Mutating a minibinder against a Devosiaceae NUDIX domain protein

Target, a NUDIX domain-containing protein from Devosiaceae (possibly just one domain of it): MTSFADSYLGQLRALVGSRELLVPGTRIVIENEAGYILLDFRPDFLRWALPGGACEPSERVEETIVREVLEESGLVITDVKPIGFASDPAWETTTFPNGDVCRNFAMIFTTRAFEGEPVPRDGEALEYRWFDPHDLPDMVANHRRSVDAWLRWKAGGSFQLT

Starting minibinder, 79 residues: GEPITEKEYMELLEVGRDTAYEVVDTEGKDLYKIKEKINKFEEAYEALKDRMTSKSREFFETAIFVLNMNIDKAIKESQ

Structure prediction before any mutation:
């Protein structure tokens, strides 16, 4: 069992309260054969988001995204490719409903290599669903920016900084 | 005590998901009926919470808090 309180971020939060924490993390665009991408429906913002999560001290960033996707959805992903990095303070400062503030520094990954069916498992999402990236639902804003960056990367762009 | 079953978890999750869909699109709907759906979701959660992990409790409590905040704001604005 992995609670927030036992995580590295949770342990830091216990020491500093609601102060802004700089959080190394990950997001991923998982693309299926139809060209659709996987989103999760977040209850904390009542909006759709990319799968992802914060790094633990013992992890390389590619290990983080594999673990988070497995824990949250049950999907086993491989061949993850870094396509961008999100760090703009105007878009990457998140205030959660409980008042905690995180300033995100997130590697953006993509993959087409996954096994299994996504199912809400670990208290992260109300639903998982595949969406056409050109007809997206209401998304958490910084995650929508990550999808837009992924589209630029797919169209031949370089590594995306957002 | 005995842990929550997968069936109980998935049923509670479905109630929460269906309630959230009502809250994100209130146009033309009876706001007090949506509030009642949130109350039923909370009652179902309360019946199970002592058999959940702390992570699951935090998840459902966050969901209930956010749903109430949004619907209470909508009700206040409708008055």
């Amino acid at each position: 069992m992995t609670s927030f309180a036992d995580s590295y971020l949770g342990q830091l939060r216990a020491l500093v309260g609601s102060r802004e924490l700089l959080v190394p993390g990950t997001r991923i665009v998982i693309e299926n054969e139809a060209g659709y991408i996987l989103l999760d429906f977040r209850p904390d913002f009542l909006r759709w988001a990319l799968p992802g999560g914060a790094c633990e001290p013992s992890e390389r960033v590619e290990e983080t995204i594999v673990r988070e996707v497995l824990e949250e959805s049950g999907l086993v992903i491989t061949d993850v490719k870094p396509i961008g990095f999100a760090s703009d303070p105007a878009w990457e400062t998140t205030t959660f409903p409980n008042g905690d503030v995180c300033r995100n520094f997130a590697m953006i990954f993509t993959t087409r290599a996954f096994e299994g069916e996504p199912v809400p498992r670990d208290g992260e999402a109300l639903e998982y669903r595949w969406f056409d990236p050109h007809d997206l639902p209401d998304m958490v804003a910084n995650h929508r920016r990550s999808v837009d960056a992924w589209l630029r990367w797919k169209a031949g762009g370089s590594f995306q900084l957002t | 005590g005995e842990p929550i079953t997968e069936k109980e978890y998935m049923e509670l999750l479905e109630v929460g998901r269906d309630t959230a869909y009502e809250v994100v699109d209130t146009e033309g709907k009876d706001l007090y009926k949506i509030k009642e759906k949130i109350n039923k979701f909370e009652e179902a959660y309360e019946a199970l919470k002592d058999r959940m992990t702390s992570k699951s409790r935090e998840f459902f409590e966050t969901a209930i808090f956010v749903l109430n905040m949004n619907i209470d704001k909508a009700i206040k604005e409708s008055q």

The site combined target strand residues (Phe41, Leu46, Leu126, Glu127, Arg129) with loops carrying Pro43, Asp44, Pro97 and the stretch from Val119 to Ala125. Binder helix 1 lay against Pro120, Leu126, Glu127 and Phe41, while helix 3 ran past Asp122, Pro43, Asp44 and Pro97, and both reached Leu46. All structures and binding effects here came from computation, with nothing measured. Each variant was built on the current lead, initially the starting design, and every mutation was in the binder.

Variant 1 combined Tyr9→Phe, Tyr21→Leu and Leu67→Ala. Tyr9 had grazed the target's Pro120 loop, Tyr21 had packed on target Phe41 and hydrogen-bonded to Glu127 and Arg129, and Leu67 had rested on target Leu46. Predicted affinity came out far behind the current lead, and the binder could not be placed reliably. Leucine cannot make those hydrogen bonds and alanine has little reach, so either may have contributed.

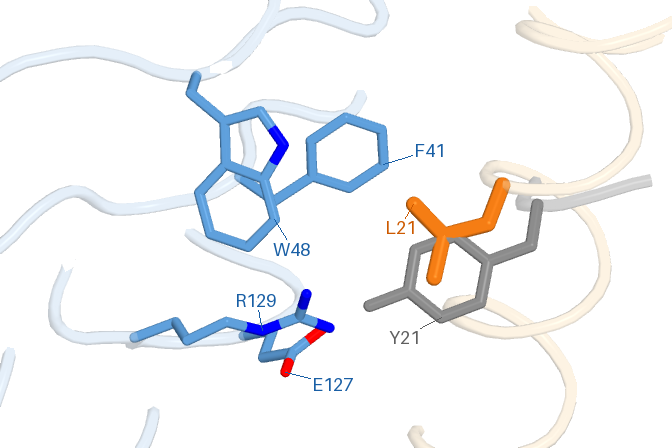
Tyr21→Leu, with the old side chain in gray, the new one in orange, and target Phe41, Trp48, Glu127 and Arg129 in blue. Throughout, dashed lines are the polar contacts of just the one model drawn; some don't hold up in repeat predictions, and the text doesn't count them.

Variant 2 was Ala63→Phe, in helix 3, where the alanine had touched target Pro43. According to the model, binding was essentially unaffected, so the lead stayed. The ring reached target Pro43, Leu46 and Leu126, but binder Ala20 lost target Phe41. The added packing may have been offset by the cost of accommodating a rigid ring.

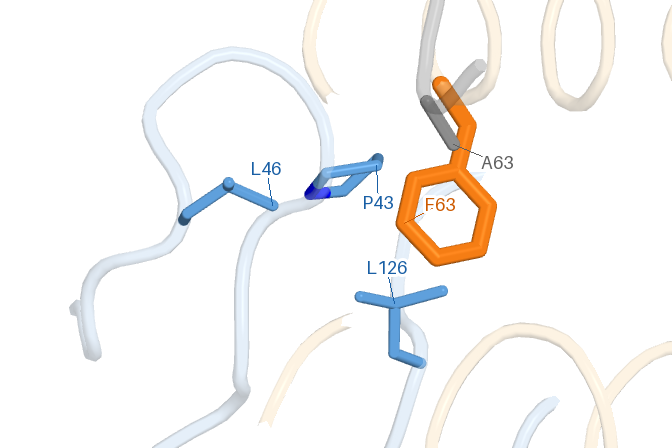
Ala63→Phe beside target Pro43, Leu46 and Leu126.

Variant 3 was Leu13→Tyr, replacing a helix 1 residue seated against target Pro120 and Leu126. Carrying it, the binder was predicted to be severely impaired, and no trustworthy pose emerged. A long ring with a polar tip was probably too much for this hydrophobic niche.

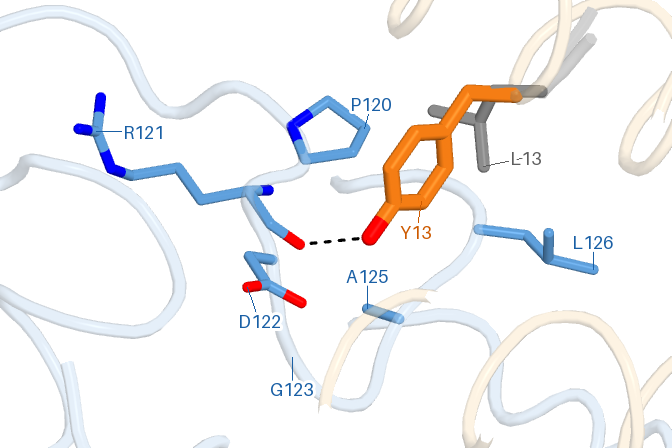
Leu13→Tyr with target Pro120 through Gly123, Ala125 and Leu126.

Variant 4 was Phe65→Asn, at a helix 3 position that had packed on target Pro97. The binder's modelled hold loosened. Asn65 made no lasting target contact, and the binder sat in a different pose. Aromatic rings pack well against proline, and this pairing may have helped set the orientation.

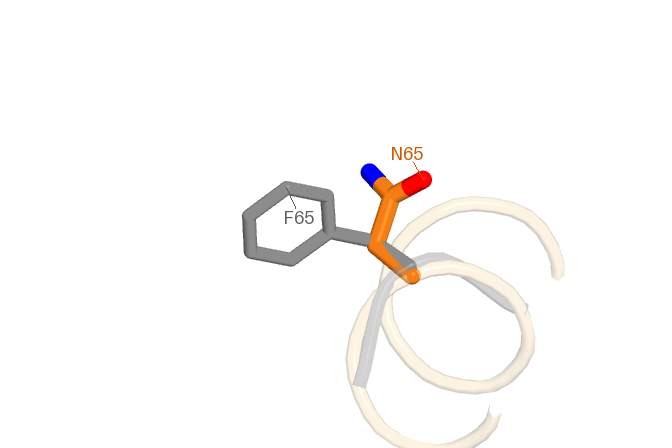
Phe65→Asn, with the old binder laid onto the new pose and no target residue near enough to draw.

Variant 5 was Phe59→Trp. This helix 3 phenylalanine had lain between target Pro43 and the stretch from Gly123 to Leu126. Computed affinity fell well behind the current lead, with no dependable placement of the binder. The larger indole presumably did not fit between the loops.

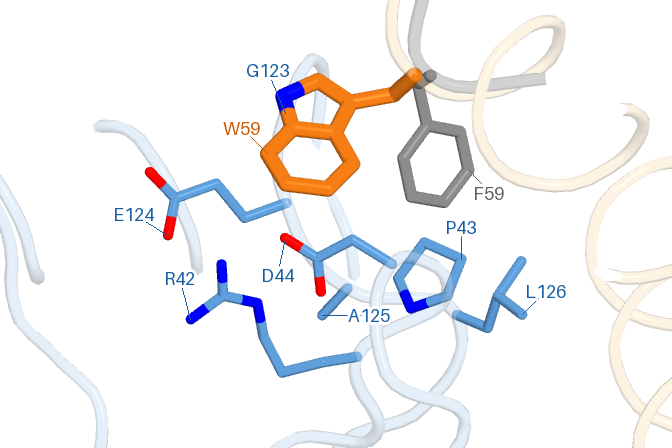
Phe59→Trp among target Arg42 through Asp44 and Gly123 through Leu126.

Variant 6 brought together Glu14→Lys, Tyr21→His and Phe59→Met. Glu14 had no steady target contact, Tyr21 had met target Phe41, Glu127 and Arg129, and Phe59 had sat between the target's Pro43 and Gly123 loops. The model indicated increased binding, and this became the current lead. Lys14 stayed clear of the target, His21 kept Phe41 and the Glu127 hydrogen bond but not Arg129, and Met59 packed on Pro43, Gly123 and Leu126. Smaller side chains with similar roles may have fitted more comfortably, though no single mutation could be credited.

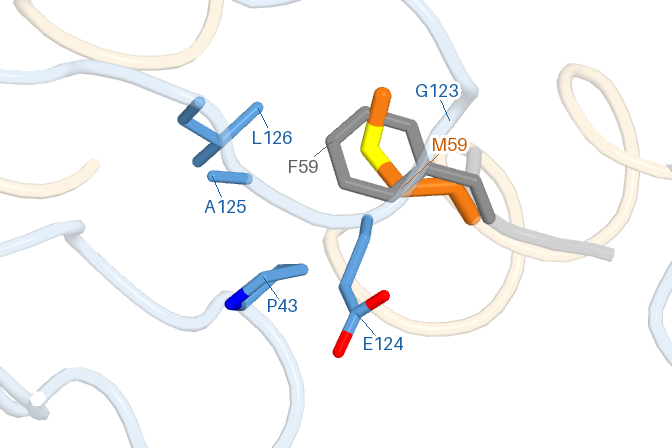
Phe59→Met with target Pro43 and Gly123 through Leu126.

Variant 7 was Val24→Ser, where the helix 1 valine had packed on target Leu46. Relative to the current lead, predicted binding was impaired. Ser24 only brushed target Phe41 and Leu46, suggesting that a small hydroxyl group was a poor cover for this greasy surface.

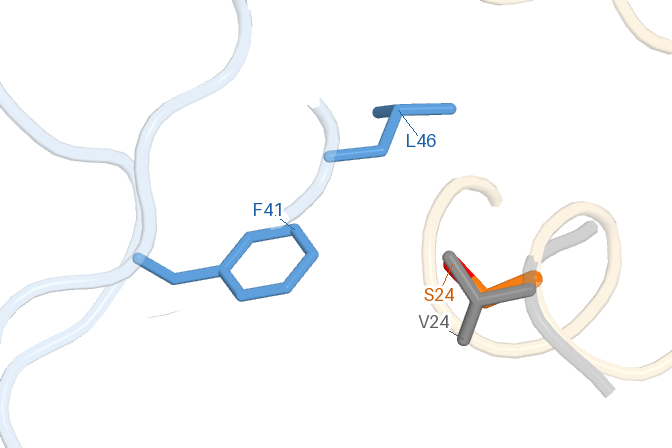
Val24→Ser near target Phe41 and Leu46.

Variant 8 carried Tyr9→Asn, Arg17→Ile and Ser54→Glu. Tyr9 had skimmed target Pro120 and Gly123, Arg17 had lain against target Glu127, and Ser54 had just reached target Ser3. The predicted grip slackened. Asn9 lost contact, while Ile17 packed on Leu126 and Glu127, and Glu54 on Ser3. The new packing perhaps failed to repay the loss of the tyrosine ring or of a positive charge beside Glu127.

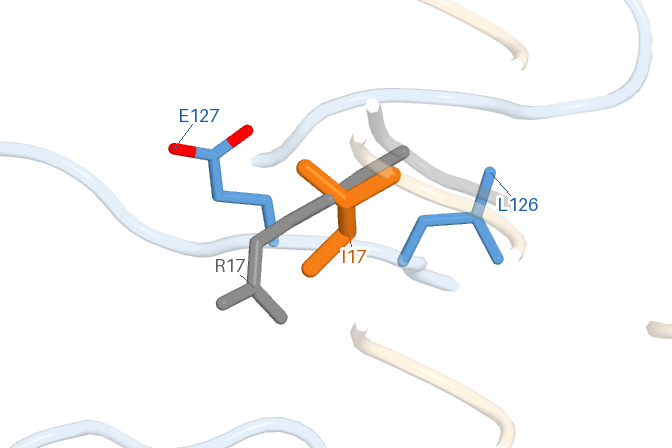
Arg17→Ile against target Leu126 and Glu127.

Variant 9 combined Thr19→Ile and Thr26→Ser in helix 1 with Lys73→Glu in helix 3. None of the old residues had steadily touched the target. Predicted affinity came out ahead, making this the current lead. The replacements stayed off the target too, and binder Asn70 lost a contact with target Leu46, so the contacts did not explain the gain.

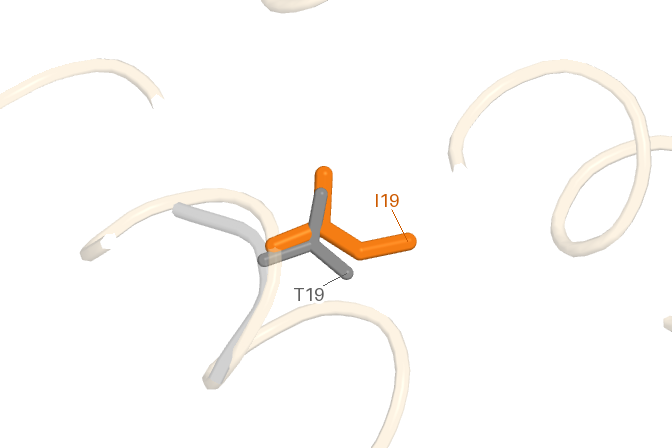
Thr19→Ile, with no target residue close enough to draw.

Variant 10 carried Met10→Leu, Arg17→Lys and Lys55→Met. Met10 had packed on target Val119, Arg17 on target Glu127, and Lys55 on target Ser3, Asp122 and Gly123. In the model, binding decreased sharply. Leu10 and Lys17 kept their partners, while Met55 left Asp122 and lay against target Met1, Ser3, Phe4 and Gly123. Removing the positive charge beside Asp122 was a plausible cause, but it was not tested alone.

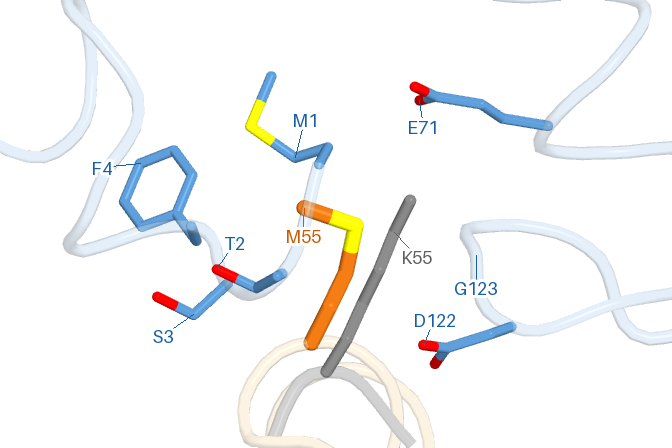
Lys55→Met with target Met1 through Phe4, Glu71, Asp122 and Gly123.

Variant 11 was His21→Trp. The histidine had packed on target Phe41 and hydrogen-bonded to Glu127. With tryptophan, the binder was computed to bind far less well. Trp21 kept the hydrogen bond but traded Phe41 for target Trp48, while binder Ala20 and Val24 lost target Phe41 and Leu46, respectively. The bulky ring seemed to have pried this part of helix 1 away.

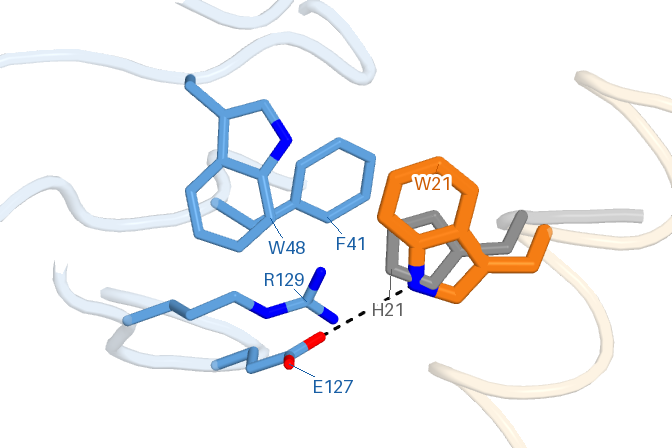
His21→Trp among target Phe41, Trp48, Glu127 and Arg129.

Variant 12 was Tyr9→Ile, where the tyrosine had lightly touched target Pro120 through Gly123. The modelled hold weakened. Ile9 had no persistent target contact, although binder His21 gained target Trp48 and binder Lys55 hydrogen-bonded to the backbone of target Thr2. Even the ring's glancing contact may have been useful.

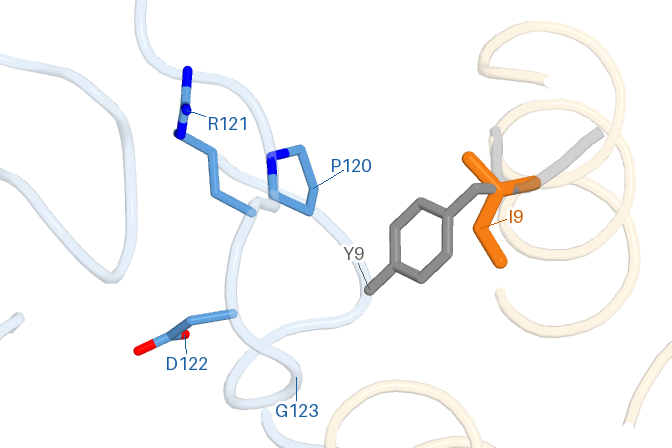
Tyr9→Ile by the target loop from Pro120 to Gly123.

Variant 13 was Glu2→Lys, in the binder's opening loop and without steady target contact. Predicted affinity came out about even, and the lead was kept. Lys2 also stayed off the target, which probably explained why reversing the charge mattered little. Binder Met10 lost target Val119 at no evident cost.

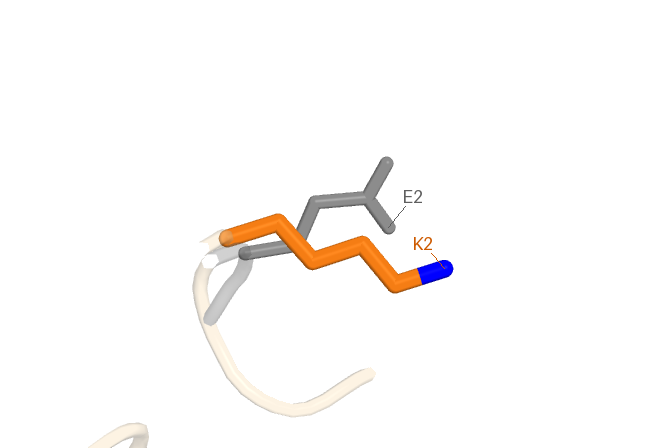
Glu2→Lys, with no target residue within drawing range.

Variant 14 combined Tyr9→Asn, Ala20→Trp and Lys55→Leu. Tyr9 had brushed the target's Pro120 loop, Ala20 had sat against target Phe41, and Lys55 had met target Ser3, Asp122 and Gly123. By the model's account binding dropped greatly, and the pose was left uncertain. Crowding at Phe41, the missing tyrosine and the lost charge near Asp122 were all possible causes.

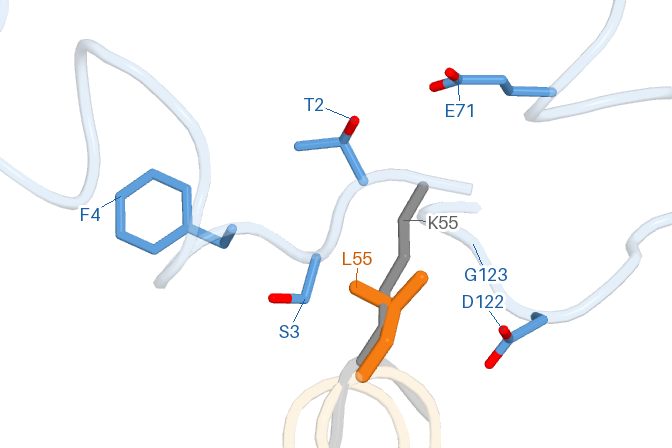
Lys55→Leu, laid onto the earlier design's pose, with target Thr2 through Phe4, Glu71, Asp122 and Gly123.

Variant 15 carried Ala20→Gln, Ala63→Val and Phe65→Ala. Ala20 had packed on target Phe41, Ala63 had only grazed target Pro43, and Phe65 had covered target Pro97. The binder was heavily impaired in predicted binding. Gln20 touched Phe41 and Leu46, Val63 reached Pro43, Leu46 and Leu126, and binder Arg17 gained a salt bridge to target Glu127. However, Ala65 lost Pro97, and binder Met10, Val24 and Met59 also shed contacts. Given variant 4, removing the Phe65 ring was likely part of the problem.

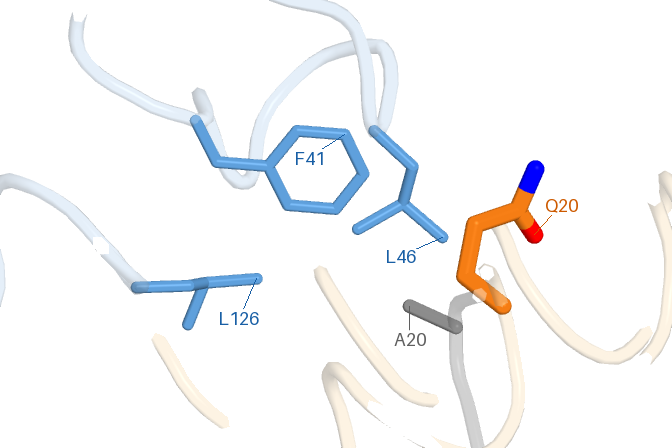
Ala20→Gln near target Phe41, Leu46 and Leu126.

Variant 16 was Ala63→Leu, replacing the alanine that just reached target Pro43. The predicted hold tightened, and this became the current lead. Leu63 packed on target Pro43 and Leu126, and binder Arg17 also gained Leu126, while binder Met59 lost target Glu124. Leucine probably filled a hydrophobic gap with less strain than phenylalanine, although that had been tried on an earlier lead.

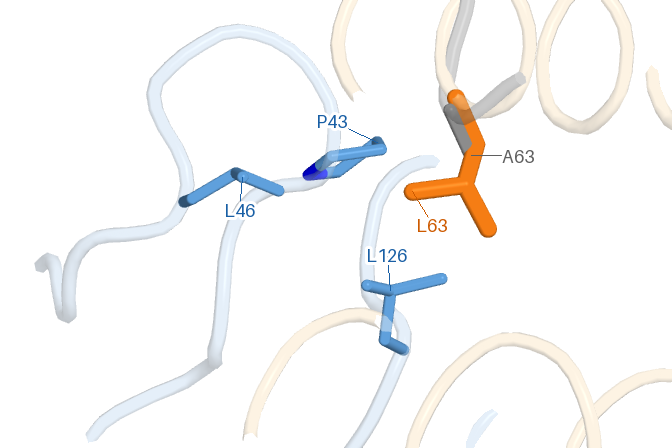
Ala63→Leu beside target Pro43, Leu46 and Leu126.

Variant 17 combined Arg17→Met, Glu58→Gln and Thr62→Val. Arg17 had packed on target Leu126 and Glu127, Glu58 had hydrogen-bonded to the backbone of target Phe4, and Thr62 had rested on target Asp44. Computed affinity trailed the current lead by a wide margin. Met17 and Val62 kept the same partners, but Gln58 lost the hydrogen bond and scarcely met Phe4. That loss, or placing nonpolar groups beside acidic Glu127 and Asp44, could have been responsible.

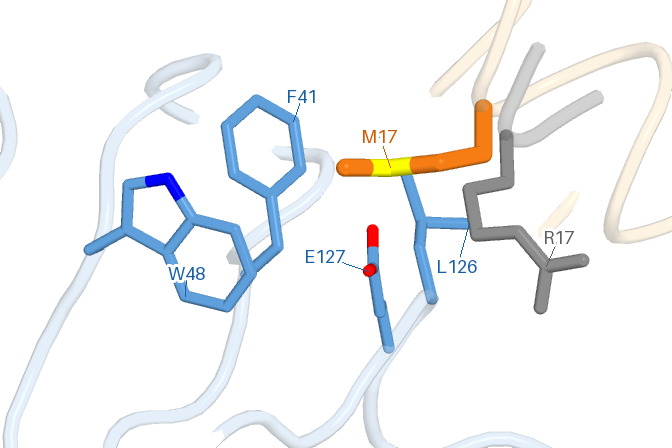
Arg17→Met with target Phe41, Trp48, Leu126 and Glu127.

Variant 18 carried Glu6→Asp, Leu13→Val and His21→Asp. Glu6 had grazed target Arg121, Leu13 had packed on target Pro120 and Leu126, and His21 had engaged target Phe41 and Glu127. The model showed reduced binding. Asp6 formed a salt bridge with Arg121, but Val13 lost Pro120 and Asp21 lost steady contact altogether. Binder Arg17 gained Phe41 and a salt bridge to Glu127, yet came near the like charge of target Arg129. The new ion pairs apparently did not make up for the lost packing.

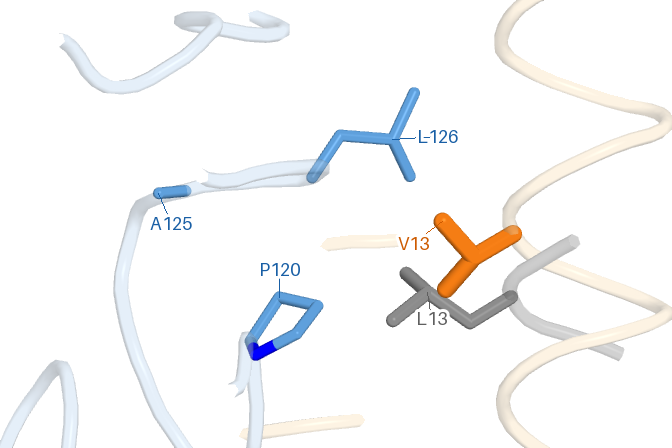
Leu13→Val with target Pro120, Ala125 and Leu126.

The best design overall was variant 16, which had a confidently modelled interface and was predicted to bind far better than the start. It carried Glu14→Lys, Thr19→Ile, Tyr21→His, Thr26→Ser, Phe59→Met, Ala63→Leu and Lys73→Glu.

Final sequence: GEPITEKEYMELLKVGRDIAHEVVDSEGKDLYKIKEKINKFEEAYEALKDRMTSKSREMFETLIFVLNMNIDEAIKESQ

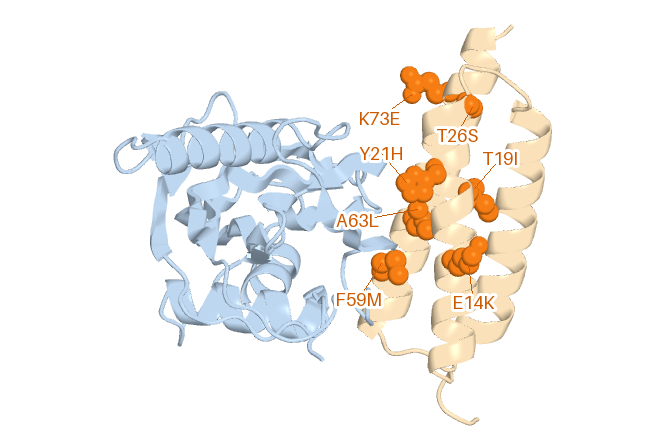
The whole final complex, with the target pale blue, the binder pale orange and the side chains that differ from the start as orange spheres.

For this target, the predictions favored medium-sized hydrophobic side chains at the center: binder Leu13 on target Pro120 and Leu126, Val24 on Leu46, Met59 on Pro43 and Gly123, and Leu63 on Pro43 and Leu126. Of these, Leu63 alone was an isolated gain. They also favored rings at binder positions 65 and 9, against target Pro97 and the Arg121 loop, and a modest ring at position 21 that could both pack on target Phe41 and hydrogen-bond to Glu127. Binder Val66 bridged target Asp44, Leu46 and Pro97 but was never varied.

Around that core, the predictions leaned toward keeping binder Ala20 small against target Phe41, Arg17 beside Glu127, Lys55 beside Asp122, Glu58 at the Phe4 backbone and Thr62 on Asp44, though these were only changed in combinations. They disfavored tyrosine at binder position 13, tryptophan at 21 or 59, and small polar residues at 24 or 65. Extra contacts and new salt bridges did not reliably improve predicted binding, particularly when existing packing was lost.